Designing a minibinder against dihydrofolate reductase

Target, dihydrofolate reductase: MISLVVARARNGVIGKDNTIPWHAPEDLAFFQRETIGGAIIMGRNTWDSLPFKPLKGRMNIVVSSRDIKGVLTVRSIGAAIQAAQDAGYMRIYGIGGSGIYSEMLGYADRLLITEVDLEIADADAFFPELGPEWSDVQEIELRAADPKCVAHEWVRVSAG

Starting binder: MTFEEQAMELLKELVEAGYPRDEIEDLLSIYMARQADAFYKGIESPEEKERLAERMPEAILEYLEEAEKNQ

Here is the predicted structure of the unmutated complex.
């Protein structure tokens, strides 16, 4: 099962200006609980951002044109998925950034999207608009306010 | 508030809530991973990226060590 895990503010915003005006420990715990024991696929910027490398208890895979010391590096999403499957991982997660989300969307069976009830002015990174092949099948309230966070599970329906 | 300052505020919150150190490290790394595009926006220099990446872990570890000594 190939999933994307993303948090976004209103209007699909996933980032702004080196400043992130919110955090929600409940969303971080959700991400941890979901991804532990799986394989995670990320871009170089996401890997470089980790203060503590690798994310423990998960097979860490970086998609990059150049090898990166200390982590499995592959050249494509297809190669990343194959490496995870060859290692015996049944749960495979795209964890960002925006380039990984865009490239993996066509491979994904499932999206886990945390909706953060916050408006961010002058936003400059966005999660792709979802087509009608995606169905929102479940929601889980993670945080009731300040900001409100609700995780949504989306599944691909157009394959059937 | 800067991205680094926000990460340090989250760190403080997790320490005060009594999370064990390995949980704090993982949750902070998750926080940074979900924000990476915003953190590195407009930074194309490998040298500048390295400088930012080195500073964050050092600050976090220093805070964790101080918190353990003072509690």

Every effect described here rests on a computed assessment of a predicted structure, and neither structures nor outcomes are measured.

1. The starting binder is the first reference. Its R34 touches target V6, A7 and F31, hydrogen-bonds to the V6 backbone and forms a salt bridge with D27, while its F39 grazes target N18. What do R34Y and F39Y do together? Result: The mutant is computed to be neutral, so the reference stays. Y34 retains the packing, adds target L28 and hydrogen-bonds to D27, while the Y39 backbone bonds to N18. These gains may offset the lost salt bridge.

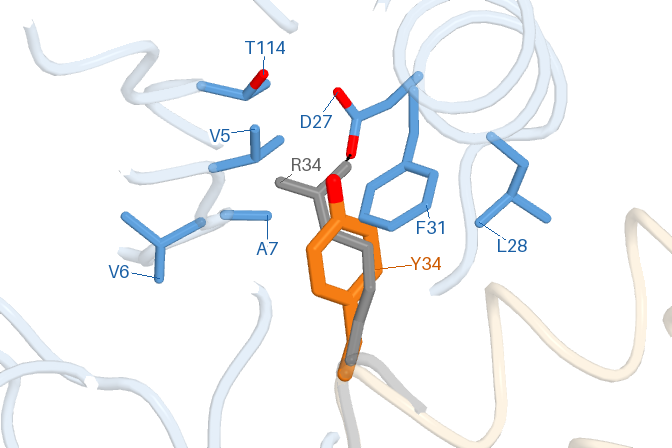
R34Y near target V6, A7, D27 and F31, with the old side chain gray, the new one orange and target residues blue. Dashes in these pictures mark polar contacts in a single prediction; some don't hold up in repeat predictions, and the text doesn't count them.

2. Binder Q35, in the second helix, rests against target I20. What follows from shortening it with Q35N? Result: The change is computed to be favorable, and this mutant becomes the reference. N35 still touches I20. Elsewhere, binder Q6 gains a hydrogen bond to target H23, and binder K41 loses its salt bridge to target D124. The shorter amide may let the binder settle better.

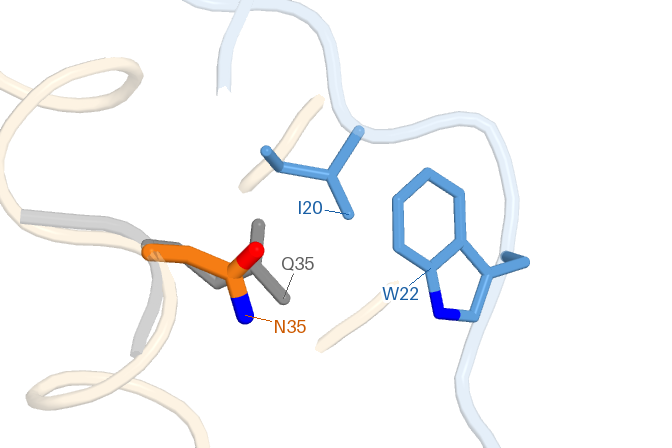
Q35N beside target I20 and W22.

3. Binder I30 packs against target L28, F31 and Q32, and the binder's loop residue K41 touches target D17 and D124. How does I30M with K41E fare? Result: The pair is computed to be unfavorable and is dropped. M30 trades target L28 for L55, and E41 puts a negative charge near D124. Repulsion is a plausible cause, though neither change is isolated.

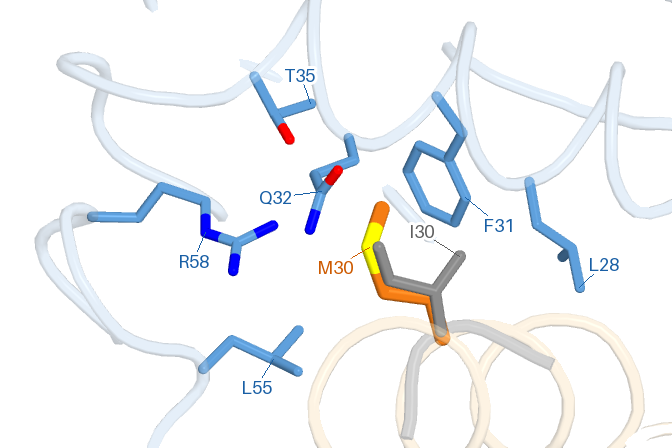
I30M among target L28, F31, Q32 and L55.

4. Binder A36 sits against target T46. What is the effect of A36K? Result: The computed effect is strongly unfavorable. K36 touches target N45 as well as T46, but binder D37 loses a hydrogen bond to target S98, and binder Y40 leaves N45. The long, charged side chain probably crowds this spot.

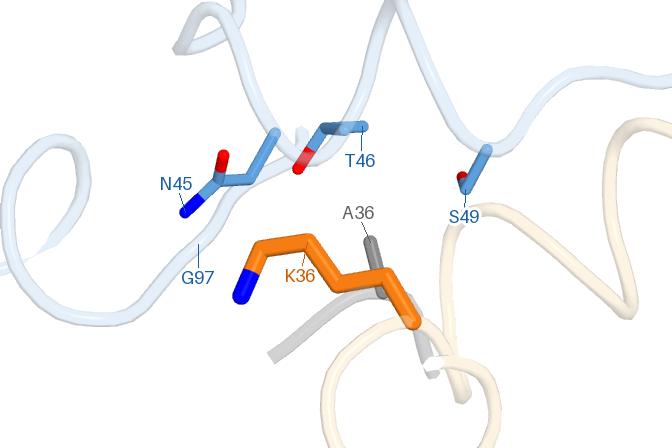
A36K near target N45 and T46.

5. Binder L27 touches target L28 and Q32, and binder N35 touches target I20. What about L27I with the reversion N35Q? Result: This mutant is computed to be unfavorable. I27 loses Q32, while Q35 hydrogen-bonds to the I20 backbone. Undoing the gain of mutant 2 may be explanation enough, so isoleucine's share is uncertain.

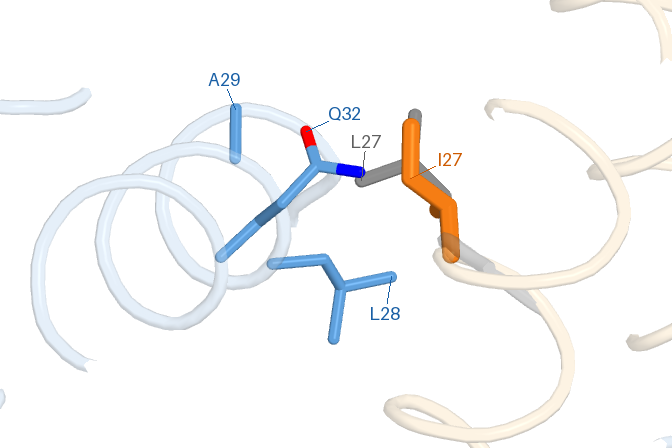
L27I near target L28 and Q32.

6. Binder A38 touches target G15 and K16 and shares a backbone hydrogen bond with N18. Binder P57, in the third helix, touches target P51. What do A38W and P57W do? Result: Together they are computed to be neutral and are not kept. W38 spreads across target G15, K16 and N18 through I20 but loses the backbone bond, and W57 adds target L50. Extra contact alone need not improve a design.

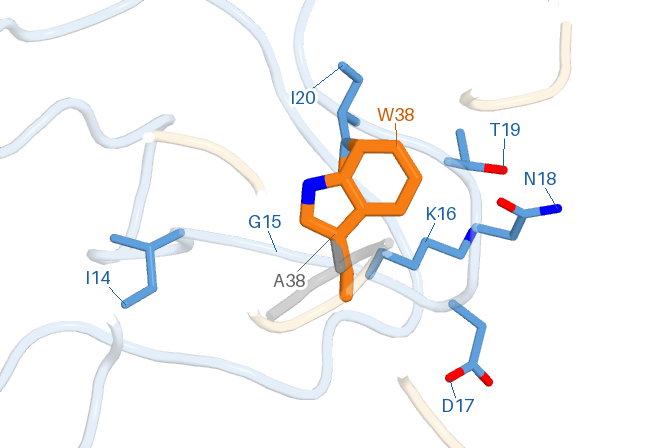
A38W beside the target stretch from G15 to I20.

7. Binder D37 touches target G97 and hydrogen-bonds to both the backbone and side chain of S98. How does D37N fare alongside L27V, at the binder leucine touching target L28 and Q32? Result: The combination is computed to be highly unfavorable. N37 touches only target A125, and V27 loses Q32. An amide may be a poor substitute for a carboxylate that accepts hydrogen bonds, but either change could contribute.

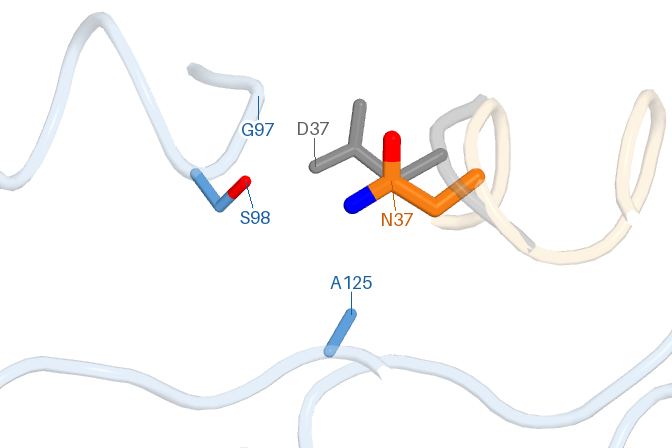
D37N near target G97, S98 and A125.

8. What happens when binder L27, against target L28 and Q32, undergoes the single change L27E? Result: Glutamate is computed to be unfavorable. E27 keeps only target L28, as isoleucine and valine do. Leucine's shape seems best suited to spanning both partners, and a charge beside a nonpolar side chain may cost more still.

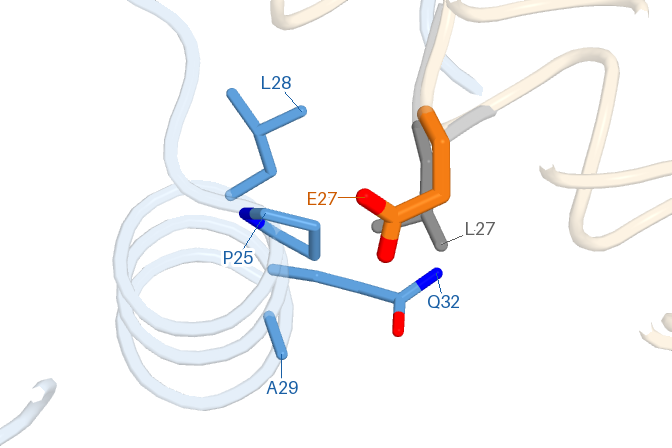
L27E near target L28 and Q32.

9. Binder A36 touches target T46. What does adding a hydroxyl with A36S do? Result: The computed effect is negligible, and alanine stays. S36 keeps the contact and hydrogen-bonds to T46. A small residue apparently fits, with the new bond perhaps only repaying the cost of displacing water.

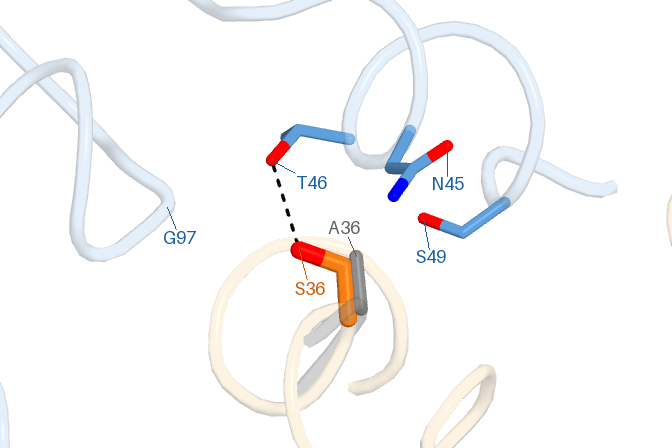
A36S beside target T46.

10. Binder D26 hydrogen-bonds to target Q32 and forms a salt bridge with R58. What follows from D26R? Result: Reversing the charge is computed to be unfavorable. R26 loses both interactions and lies near the positive R58, so attraction probably gives way to repulsion.

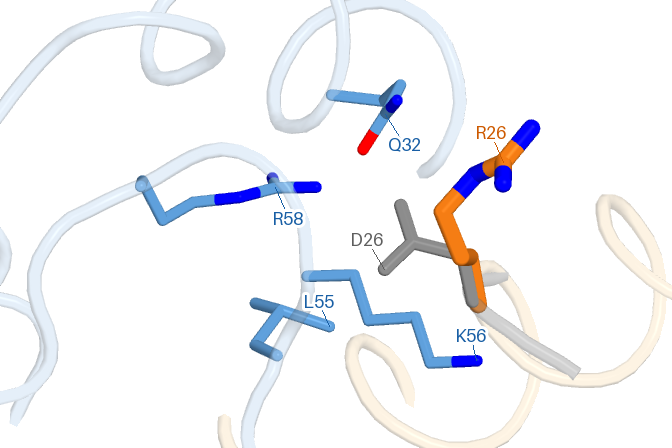
D26R near target Q32 and R58.

11. Binder E9, in the first helix, only brushes target H23. Binder R34 packs in the pocket of target V6, A7 and F31 and bonds to V6 and D27. How do E9M and R34F perform? Result: They are computed to be unfavorable together. M9 finds no lasting partner, and F34 touches target L28 and F31 with no polar bonds. Comparison with tyrosine in mutant 1 suggests that D27 needs a hydrogen-bond donor, although the accompanying changes differ.

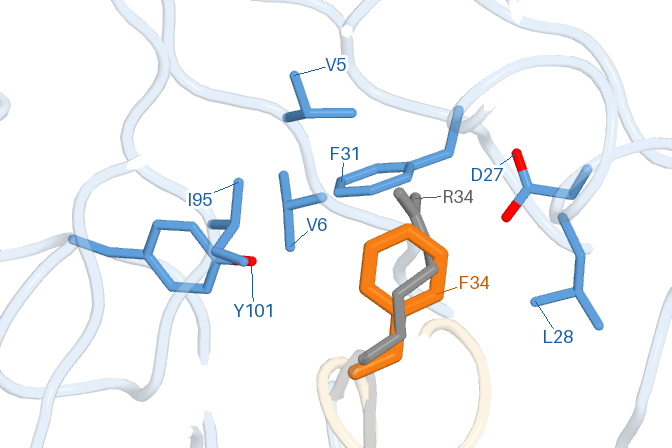
R34F among target V6, D27, L28 and F31.

12. Binder E25, early in the second helix, lies against target F52. What does E25D do? Result: Aspartate is computed to be unfavorable. D25 still touches F52, while binder Y40 loses its packing against target D48. The shorter side chain probably offers the ring less nonpolar surface.

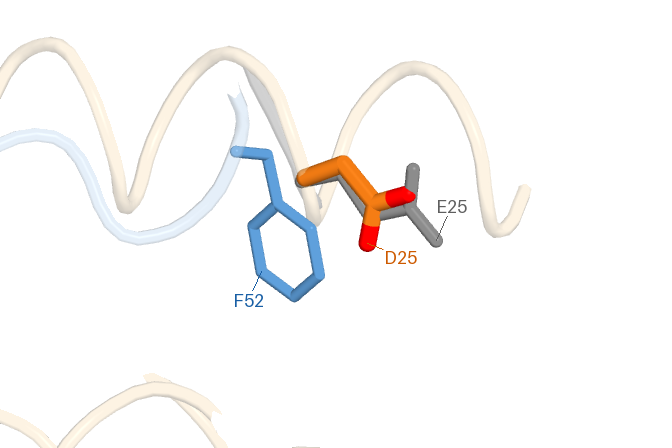
E25D beside target F52.

13. What if the same binder glutamate against target F52 takes the change E25M? Result: This change is computed to be favorable and gives a new reference. M25 touches F52, binder P57 now reaches that ring too, and binder K41 regains its salt bridge with target D124. A flexible, nonpolar side chain likely suits the aromatic surface better than either acid.

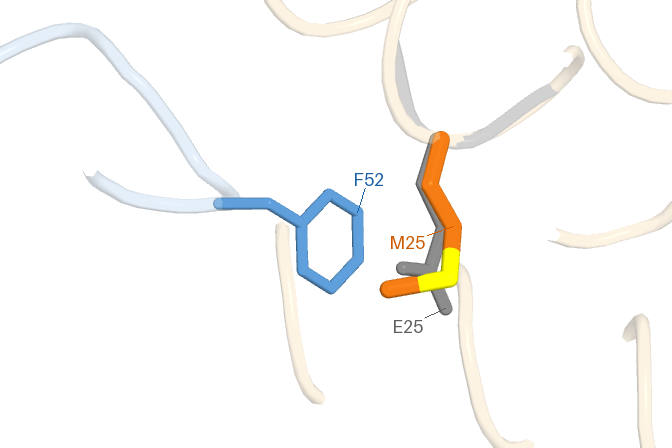
E25M beside target F52.

14. Binder L28 barely reaches target P51, and binder P57 touches target P51 and F52. What comes of L28M with P57A? Result: The pair is computed to be favorable, and both changes enter the reference. Their own contacts stay the same and do not explain the gain. Elsewhere, binder D37 gains a hydrogen bond to target N45, and binder A53 meets target S49. Removing proline may relax the third helix, but neither change is tested alone.

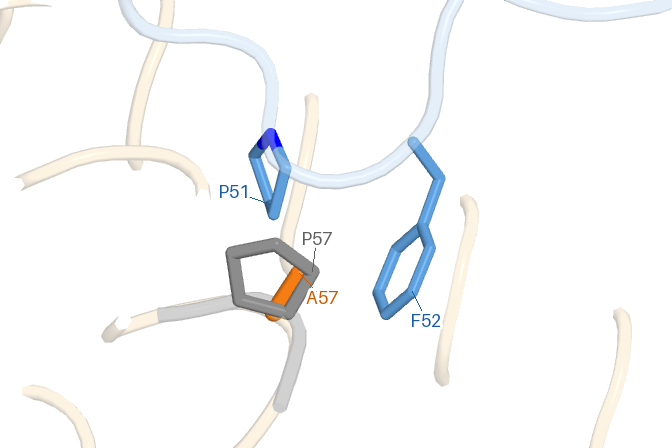
P57A near target P51 and F52.

15. Binder Q6 touches target I20 and hydrogen-bonds to its backbone, and binder N35 also rests on I20. How do Q6Y and N35D fare? Result: The computed outcome is unfavorable. Y6 touches only target P21, D35 bonds to the I20 backbone, and binder D37 loses its bond to target N45. Losing the glutamine's bond or placing a charge beside nonpolar I20 could be responsible.

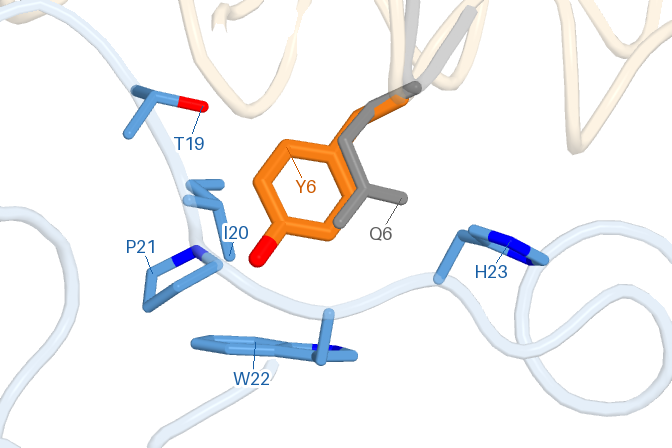
Q6Y near target I20 and P21.

16. Binder M32 touches target S49 and P51, with a hydrogen bond from its backbone to S49. Binder Y40 touches target N45, D48 and S49 and bonds to the backbones of the last two. What do M32T and Y40F do? Result: The mutant is computed to be favorable and replaces the reference. T32 adds a bond to the S49 backbone, while F40 keeps the packing without tyrosine's bonds. Binder A33 and F39 also engage S49, though binder K41 loses its salt bridge. A closer fit around S49 may explain the joint gain.

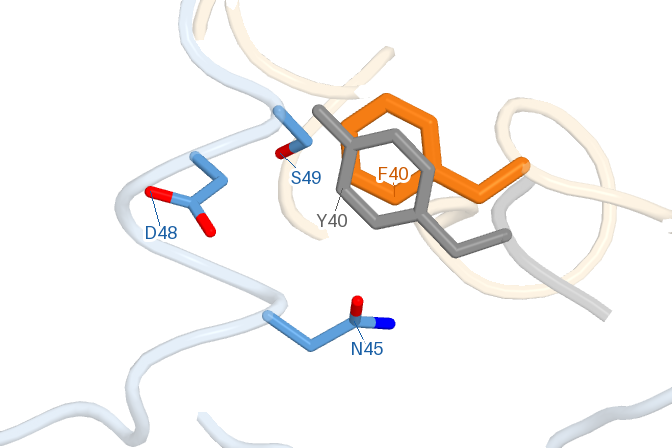
Y40F against target N45, D48 and S49.

17. Binder I30 touches target L28, F31 and Q32, and binder K41 now packs against and hydrogen-bonds to target N18. What about I30L with K41Q? Result: They are computed to make little difference, and the reference stands. L30 swaps target L28 for L55, and Q41 keeps the hydrogen bond. M30 makes the same swap in mutant 3, which hints that the negative E41 is the liability there.

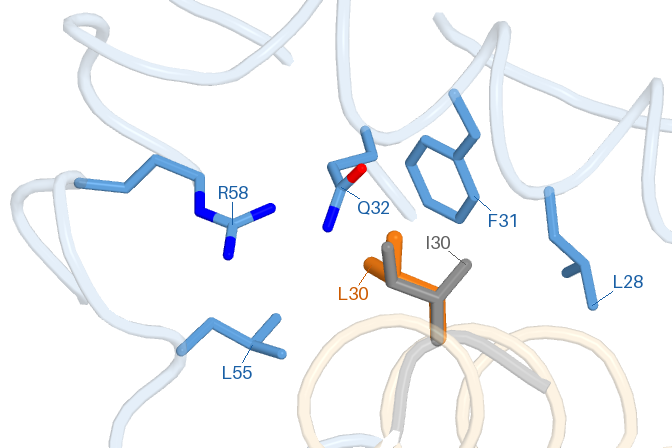
I30L among target L28, F31, Q32 and L55.

18. Binder F3, near the start of the first helix, rests on target P21. What does F3Y do? Result: The added hydroxyl is computed to be unfavorable. Y3 has no persistent target contact, and binder A33 loses its backbone bond to target S49. The more polar ring may favor water over the proline.

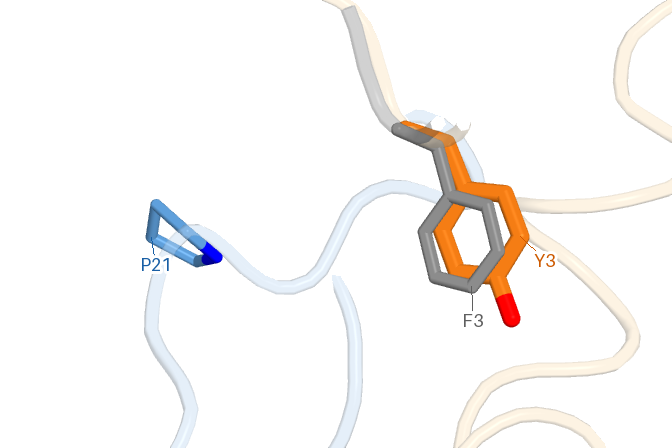
F3Y near target P21.

The best design is mutant 16, carrying E25M, L28M, M32T, Q35N, Y40F and P57A. It is computed to be far more favorable than the start, with a confidently predicted interface.

Final binder: MTFEEQAMELLKELVEAGYPRDEIMDLMSIYTARNADAFFKGIESPEEKERLAERMAEAILEYLEEAEKNQ

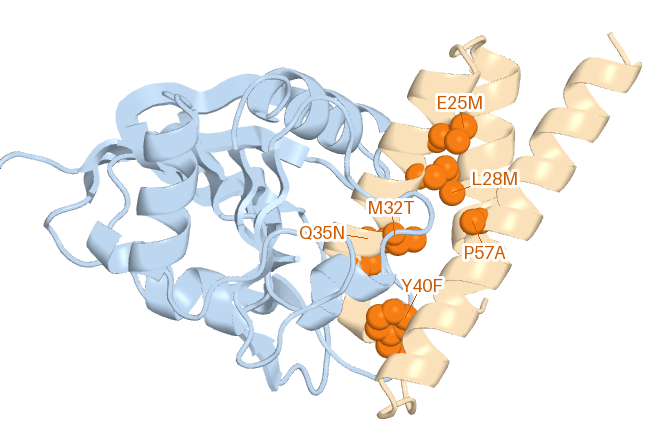
The final complex, with the target pale blue, the binder pale orange and side chains that differ from the start as orange spheres.

The predictions favor a binder whose second helix carries most of the interface. It should offer nonpolar methionine at 25 for target F52, aspartate at 26 for target R58 and Q32, leucine at 27 for target L28 and Q32, and an aliphatic side chain at 30 for target F31. Binder position 34 appears to need both bulk and a donor for target D27. Asparagine is preferred at binder 35, a small residue at 36, and probably aspartate at 37.

Binder T32 with F40 is favored around target S49, as is binder M28 with A57 near target P51, each supported only as a pair. In the first helix, the predictions favor keeping F3 against target P21, and probably Q6 too. They argue against acids at binder 25 and 27, arginine at 26, lysine at 36, tyrosine at 3 and, less certainly, a negative charge at 41 near target D124.